# Substitutions in a minibinder against a nuclear transport factor 2 family protein

The target is a nuclear transport factor 2 family protein from Glutamicibacter, possibly a single domain of it. Its binding site spans a strand and loop segment from Ile45 to Thr52, a helix carrying Ala56, Gln59, Trp60 and Ser63, a turn around Asp91 and Ser92, and the chain's end.

Target sequence: MQVDIPGNCGNAPRHQIIIGIIEALHAKDLQALHERCAEDVRWEIAGSGKITGFEAIAQWAKSGTPTDSLKFSSVLTHGKEGSVDGICTDDSGASTHFSHVFQFASAGKNAKLKAVRSYFIPAAS

Starting binder sequence: QSRIERLLQHIRNTRRSLFAALASDGESEEDREFFIRYYLRQLAQVSRRLVEEIEREAAAADDDDHN

In silico complex, binder last:
Amino acid sequence: MQVDIPGNCGNAPRHQIIIGIIEALHAKDLQALHERCAEDVRWEIAGSGKITGFEAIAQWAKSGTPTDSLKFSSVLTHGKEGSVDGICTDDSGASTHFSHVFQFASAGKNAKLKAVRSYFIPAAS
Amino acid sequence: QSRIERLLQHIRNTRRSLFAALASDGESEEDREFFIRYYLRQLAQVSRRLVEEIEREAAAADDDDHN
């Protein structure tokens, strides 16, 4: 999987954390993803619904098509919250625009992920 | 492996996941409904992509025959 991160992303720990969460999701690195999640983490997929707890999130992560490239455009953090957007391309050449909004349990560097809200929009072919 | 072969593999994998979800009774009903709908949507999207790739390859082959 090829990953492209904007050169001006900065070194803020929370920036690296939210990038790493999405990298782990697309790489199907369930251990790395689990280490960031609170026990009752909630993941909402706009237009589809929401799933709660890591077991359901792991099943969802495993069910996606393999990602060949992951390009971030914006990486933003403030307090307990963060967001990323970009585009990913799977191994069939299909591209999807994404946006994720993150909520952590606290502003601390080691805080667990409490909730995510994700938007996926297929790119025009 | 070609894009068509990849898309066929995705269809097979998604169909397998859909049938497993339909047969399951150990999950919350909310989670079960989420995954059934998720796999149906994925199956529809991959199928549409497969038709597009077949048509793209047919058009490319036709251009080669005329050039």

The binder had 67 residues and met the target with two helices. Every outcome below rests on predicted structures, and nothing was measured. Each step was built on the best design so far, called the current lead, and compared with it.

## Step 1: S17N/E33A

The substitution pair S17N/E33A was predicted to outperform the starting design and became the current lead. In the first helix, Ser17 had made no stable contact, whereas Asn17 grazed target Ser63. Position 33, in the second helix, made no lasting contact in either form. Binder Arg6 also gained packing against target Ser92. These small changes did not reveal which substitution mattered.

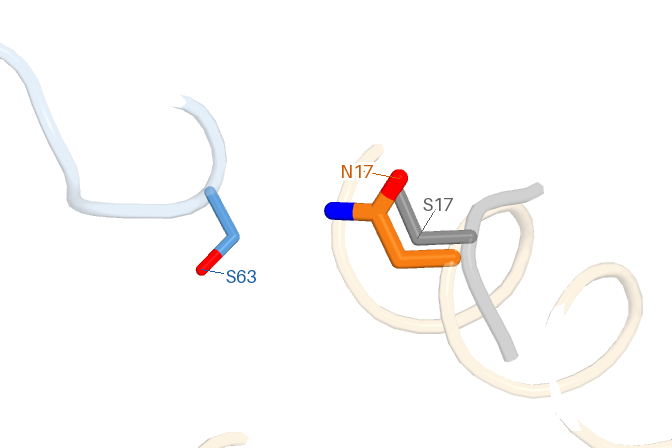
S17N near target Ser63, with the old side chain in gray, the new one in orange and target residues in blue. Here and below, any dashes link polar atoms that lie close in one sampled model; the text counts only contacts that most of the models share.

## Step 2: R6K/F35L

For R6K/F35L, predicted binding fell far below the current lead, and no reliable pose emerged. Arg6, in the first helix, had formed a salt bridge and a backbone hydrogen bond with target Asp91. Phe35, in the second, had rested on target Ala56, Gln59 and Trp60. Lysine keeps the charge but offers fewer hydrogen-bonding options, and leucine lacks a flat ring. Either could have been responsible.

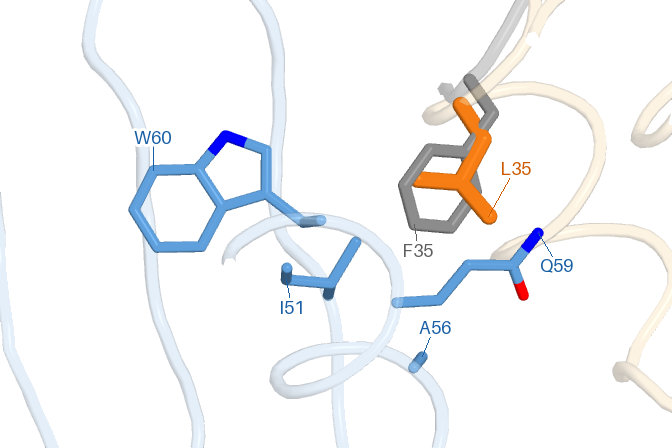
F35L with target Ile51, Ala56, Gln59 and Trp60.

## Step 3: F35Q

The predicted outlook for F35Q was strongly negative. This substitution alone left the complex without a dependable pose. A flexible polar amide probably could not replace the nonpolar ring that had covered target Ala56, Gln59 and Trp60.

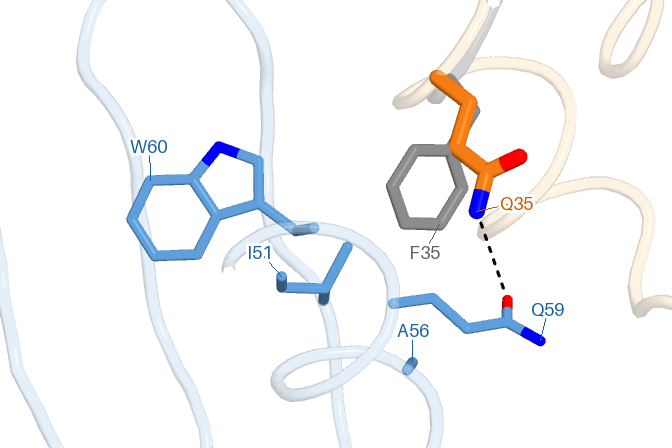
F35Q beside target Ile51, Ala56, Gln59 and Trp60.

## Step 4: E27M

The E27M variant was predicted to bind far better and became the current lead. Position 27, in the loop between the helices, only brushed target Gln59 both before and after. Farther away, binder Glu52 gained a hydrogen bond to target Ser125. Removing a charge from the loop may have helped, but the local contacts did not explain so large a gain.

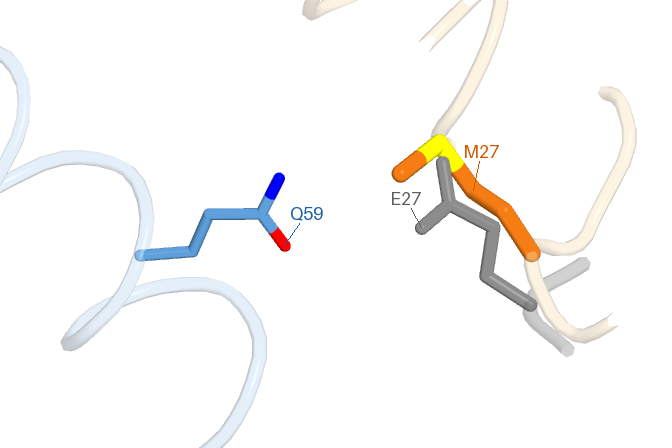
E27M near target Gln59.

## Step 5: F34L/E52R

The pair F34L/E52R was predicted to underperform the current lead by a wide margin, and its placement was uncertain. Both residues lay in the second helix. Phe34 had nestled against target Ile45, Ser48, Gly49, Lys50, Ile51 and Trp60, while Glu52 had hydrogen-bonded to target Ser125. Shrinking one and reversing the other's charge put both ends of the interface at risk.

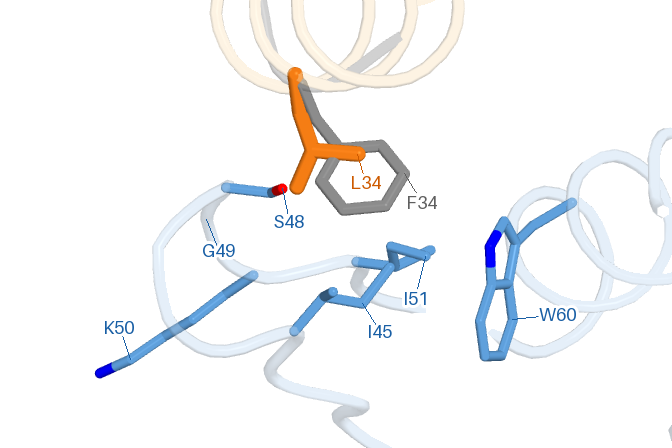
F34L with target Ile45, Ser48 through Ile51, and Trp60.

## Step 6: D31N

For D31N, the prediction was parity, so the current lead stayed. Asp31, early in the second helix, had lightly touched target Ile51 and Ala56. The similarly sized, neutral Asn31 packed on target Ile51 and hydrogen-bonded to the backbone of target Thr52. Binder Phe35 and Tyr39 also gained contacts, yet these additions brought no net advantage.

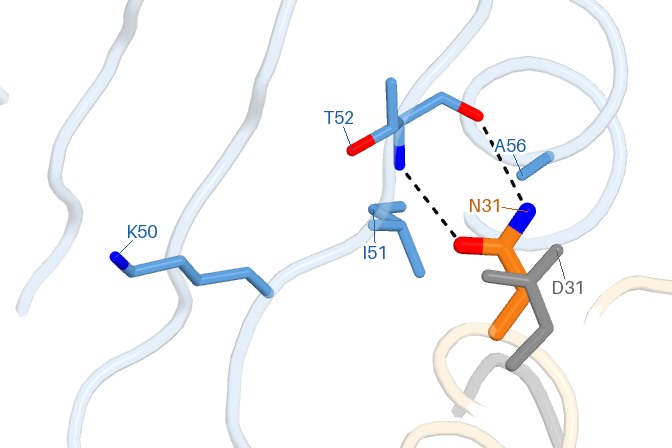
D31N beside target Lys50, Ile51, Thr52 and Ala56.

## Step 7: F34V/F35L

The binding outlook for F34V/F35L was likely negative. Val34 retained target Ser48, Gly49 and Ile51 but lost Ile45, Lys50 and Trp60. Leu35 kept target Gln59 and Trp60 and added Ile51 and Ala56. The complex held a pose, but two smaller aliphatic side chains probably filled this surface less well than two rings.

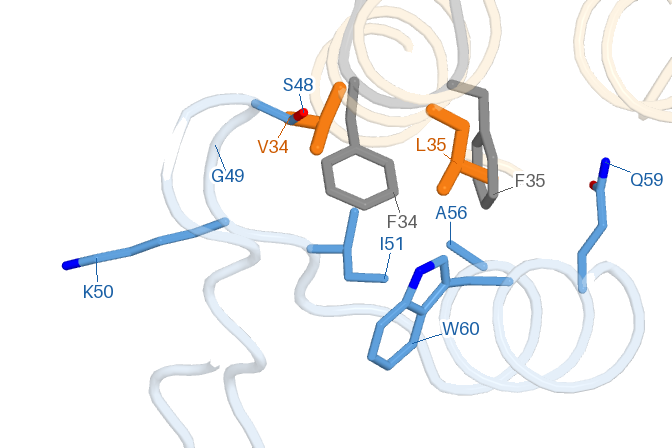
F34V/F35L with target Ser48 through Ile51, Ala56, Gln59 and Trp60.

## Step 8: D31W

The D31W variant was predicted to bind far worse than the current lead. Trp31 leaned on target Glu55 and Ala56, where aspartate had only skimmed Ile51 and Ala56. Since asparagine had been tolerated, the likely problem was bulk, with the large indole disturbing the fit nearby.

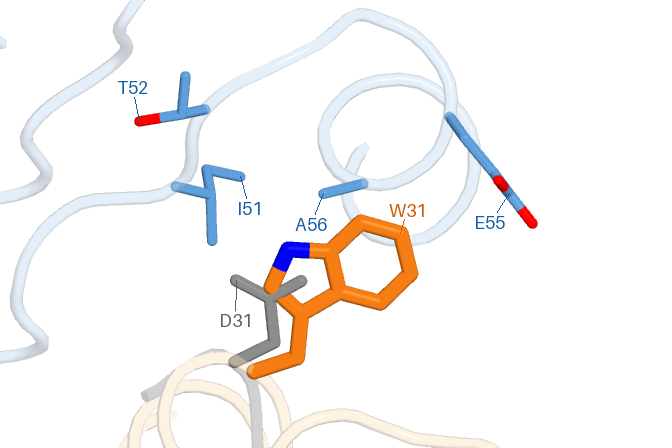
D31W near target Ile51, Thr52, Glu55 and Ala56.

## Step 9: L7Y/R37S

The pair L7Y/R37S was predicted to fall well short of the current lead. Tyr7, in the first helix, packed on target Ser92 as leucine had. Arg37, in the second, had lain against target Ser48 and hydrogen-bonded to its backbone, whereas the short Ser37 made no lasting contact. Binder Arg41 gained a hydrogen bond to that serine but left target Gly47. Losing the reach of Arg37 was a plausible cause, although Tyr7 may have contributed.

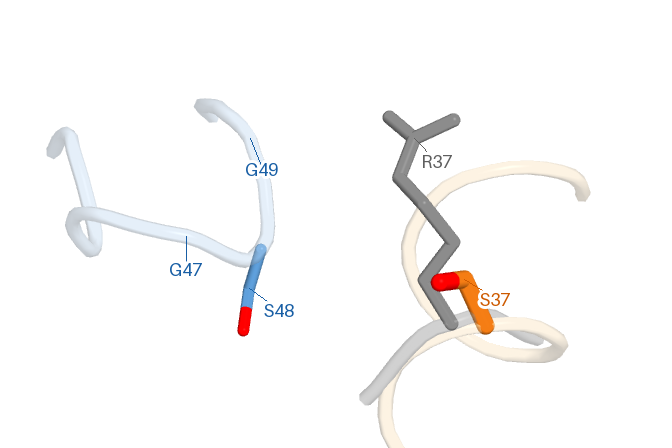
R37S beside target Gly47, Ser48 and Gly49.

## Step 10: F34L

For F34L alone, the result was a large predicted loss, with no trustworthy pose. This substitution was therefore enough to be harmful without E52R. The ring probably suited the broad surface between target Ile45, Ile51 and Trp60 better than either aliphatic replacement. The contacts left unexplained why F34V/F35L had fared less badly.

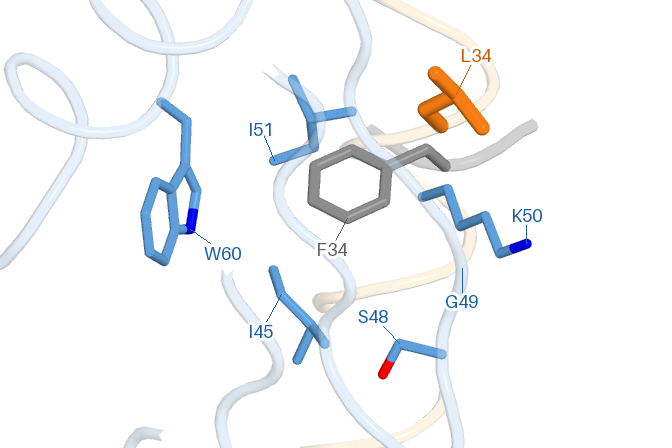
F34L against target Ile45, Ser48 through Ile51, and Trp60.

## Step 11: L7I/R49H

The binding outlook for L7I/R49H was likely positive, and it became the current lead. Arg49, in the second helix, had only grazed target Ser92, Gly93, Ala94 and Ser125. His49 hydrogen-bonded to both the backbone and side chain of target Ser92 and packed on Ala94. Ile7 touched that serine more lightly than leucine had. The compact imidazole may have suited this polar turn, but neither substitution was tested alone.

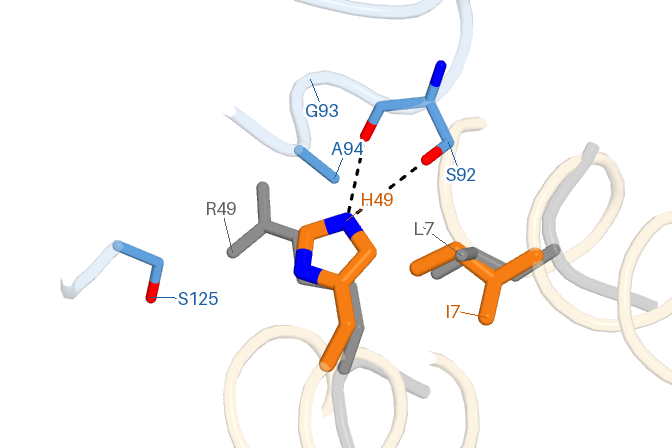
R49H and L7I with target Ser92, Gly93, Ala94 and Ser125.

## Step 12: Q1M/R16A

The Q1M/R16A variant was predicted to bind about as well as the current lead and was not kept. Neither the binder's first residue nor position 16 in the first helix held a target contact, before or after. New hydrogen bonds from binder Arg3 to target Ser92 and from binder Tyr38 to target Trp60 made no evident difference.

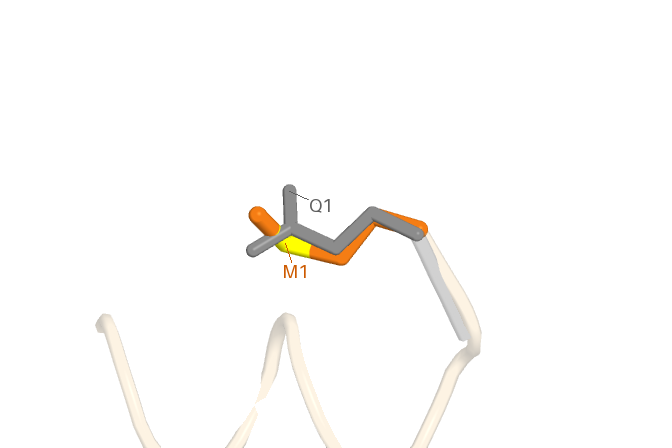
Q1M, with no target residue close enough to be drawn.

## Step 13: R37Q/R41P

The pair R37Q/R41P was predicted to underperform the current lead severely, and no credible pose remained. The two arginines had contacted target Ser48 and Gly47, respectively. Glutamine is shorter and uncharged, while proline lacks the backbone NH that sustains a helix. Lost contacts, a distorted second helix or both could have been the cause.

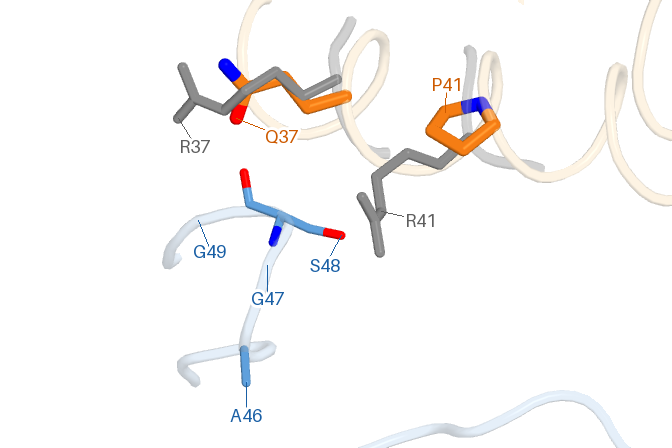
R37Q/R41P beside target Ala46 through Gly49.

## Step 14: N17Q/E30Y

For N17Q/E30Y, the prediction was a loss relative to the current lead. The longer Gln17 packed on target Ser63, which asparagine had merely brushed. Tyr30, early in the second helix, hydrogen-bonded to the backbone of target Lys50, where glutamate had made only slight contact. Both positions gained contact, so the contacts did not account for the decline.

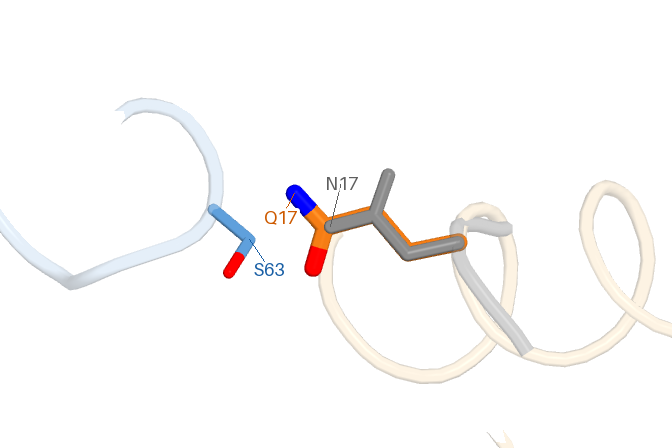
N17Q near target Ser63.

## Step 15: F19A/N67Q

The binding outlook for F19A/N67Q was likely neutral, and the current lead stood. Position 19 in the first helix and the terminal position 67 had no stable target contacts in either form. This phenylalanine, unlike those at the interface, appeared dispensable for predicted binding.

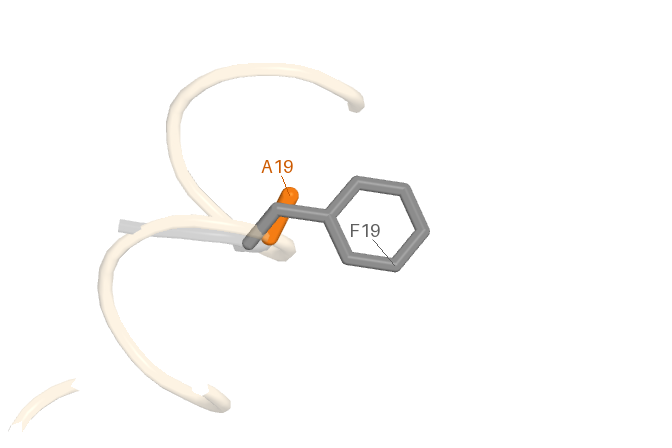
F19A, with no target residue near enough to be shown.

## Step 16: Q45F/E52D

The Q45F/E52D variant was predicted to be equivalent to the current lead and was not adopted. In the second helix, Phe45 kept glutamine's packing on target Pro122 and added Ala94. The shorter Asp52 lost the hydrogen bond to target Ser125 and only grazed it. The two effects may have cancelled, or both may have been minor.

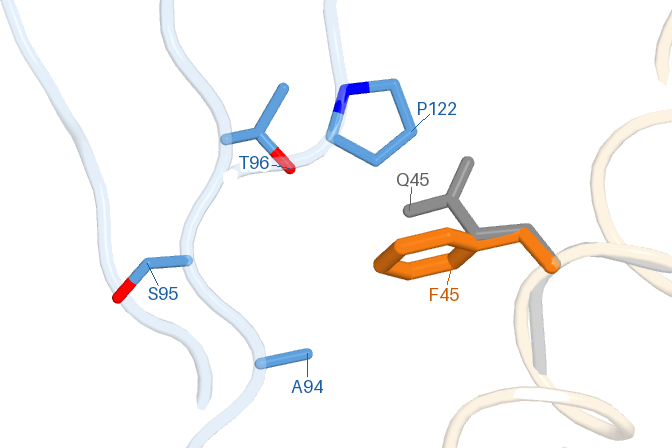
Q45F with target Ala94, Ser95, Thr96 and Pro122.

## Step 17: F35M/R37Q

The pair F35M/R37Q was predicted to trail the current lead badly, with no well-defined pose. It removed the ring that lay on target Gln59 and Trp60 and the arginine that engaged target Ser48. Methionine is nonpolar but flexible and may have been a poor stand-in for a ring, although its effect could not be separated from that of Gln37.

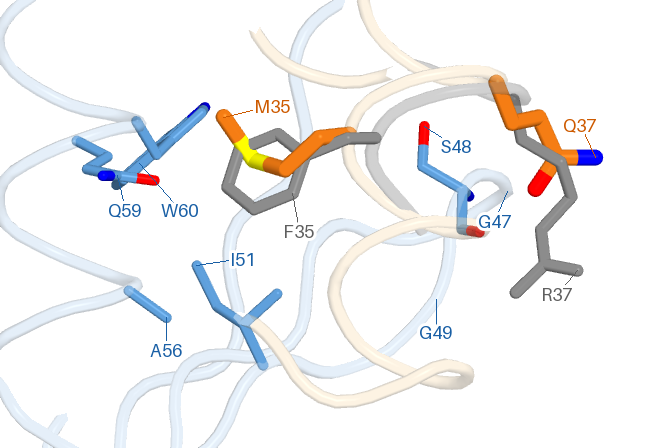
F35M/R37Q with target Gly47 through Gly49, Ile51, Ala56, Gln59 and Trp60.

## Step 18: D31N

For D31N, now made on the lead containing L7I/R49H, the prediction was again parity, and it was not kept. Aspartate's light contacts with target Lys50, Ile51, Thr52 and Ala56 gave way to packing on Ile51 and a hydrogen bond to the Thr52 backbone. Either small polar residue seemed acceptable here.

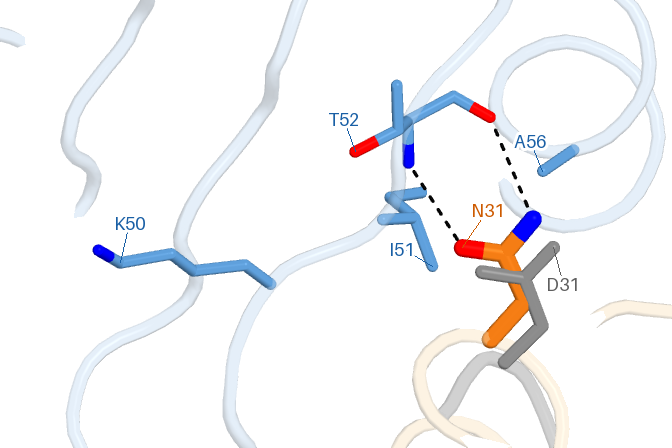
D31N next to target Lys50, Ile51, Thr52 and Ala56.

## The final design

The best design came from step 11 and carried L7I/S17N/E27M/E33A/R49H. It had a confidently modelled interface and was predicted to bind far better than the starting design.

Final binder sequence: QSRIERILQHIRNTRRNLFAALASDGMSEEDRAFFIRYYLRQLAQVSRHLVEEIEREAAAADDDDHN

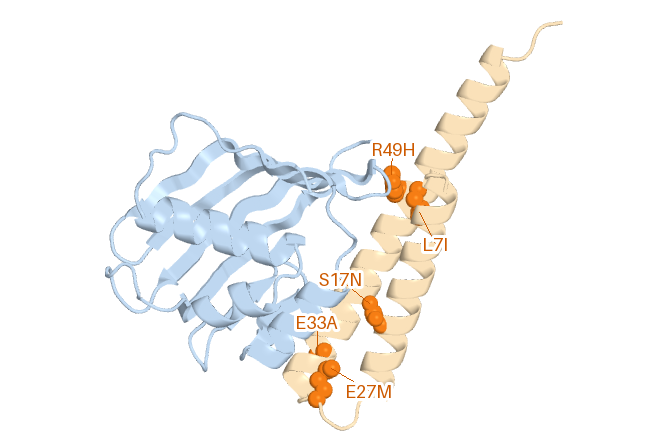
The final complex, with the target in pale blue, the binder in pale orange and side chains that differ from the start as orange spheres.

## What this target wants from a binder

The predictions favored aromatic rings at binder positions 34 and 35, covering the target surface around Ile45, Ile51, Gln59 and Trp60. Every variant that replaced either phenylalanine fared worse, and single substitutions supported both. Binder Tyr38 and Tyr39 extended this patch over target Ser48, Trp60 and Ser63, but were never varied.

Around the rings, the predictions favored long or hydrogen-bonding side chains: binder Arg37 and Arg41 at target Ser48 and Gly47, Arg6 and His10 at target Asp91, and His49, introduced with Ile7, at target Ser92. His10 was never varied, and the others changed only in pairs, so their individual roles were less certain. Methionine was strongly preferred to glutamate at binder position 27, for unclear reasons.

The predictions argued against shrinking the central rings, putting a bulky residue at binder position 31, and combinations that shortened Arg37 or placed proline in the second helix. Extra contacts at the edge of the site did not by themselves improve predicted binding.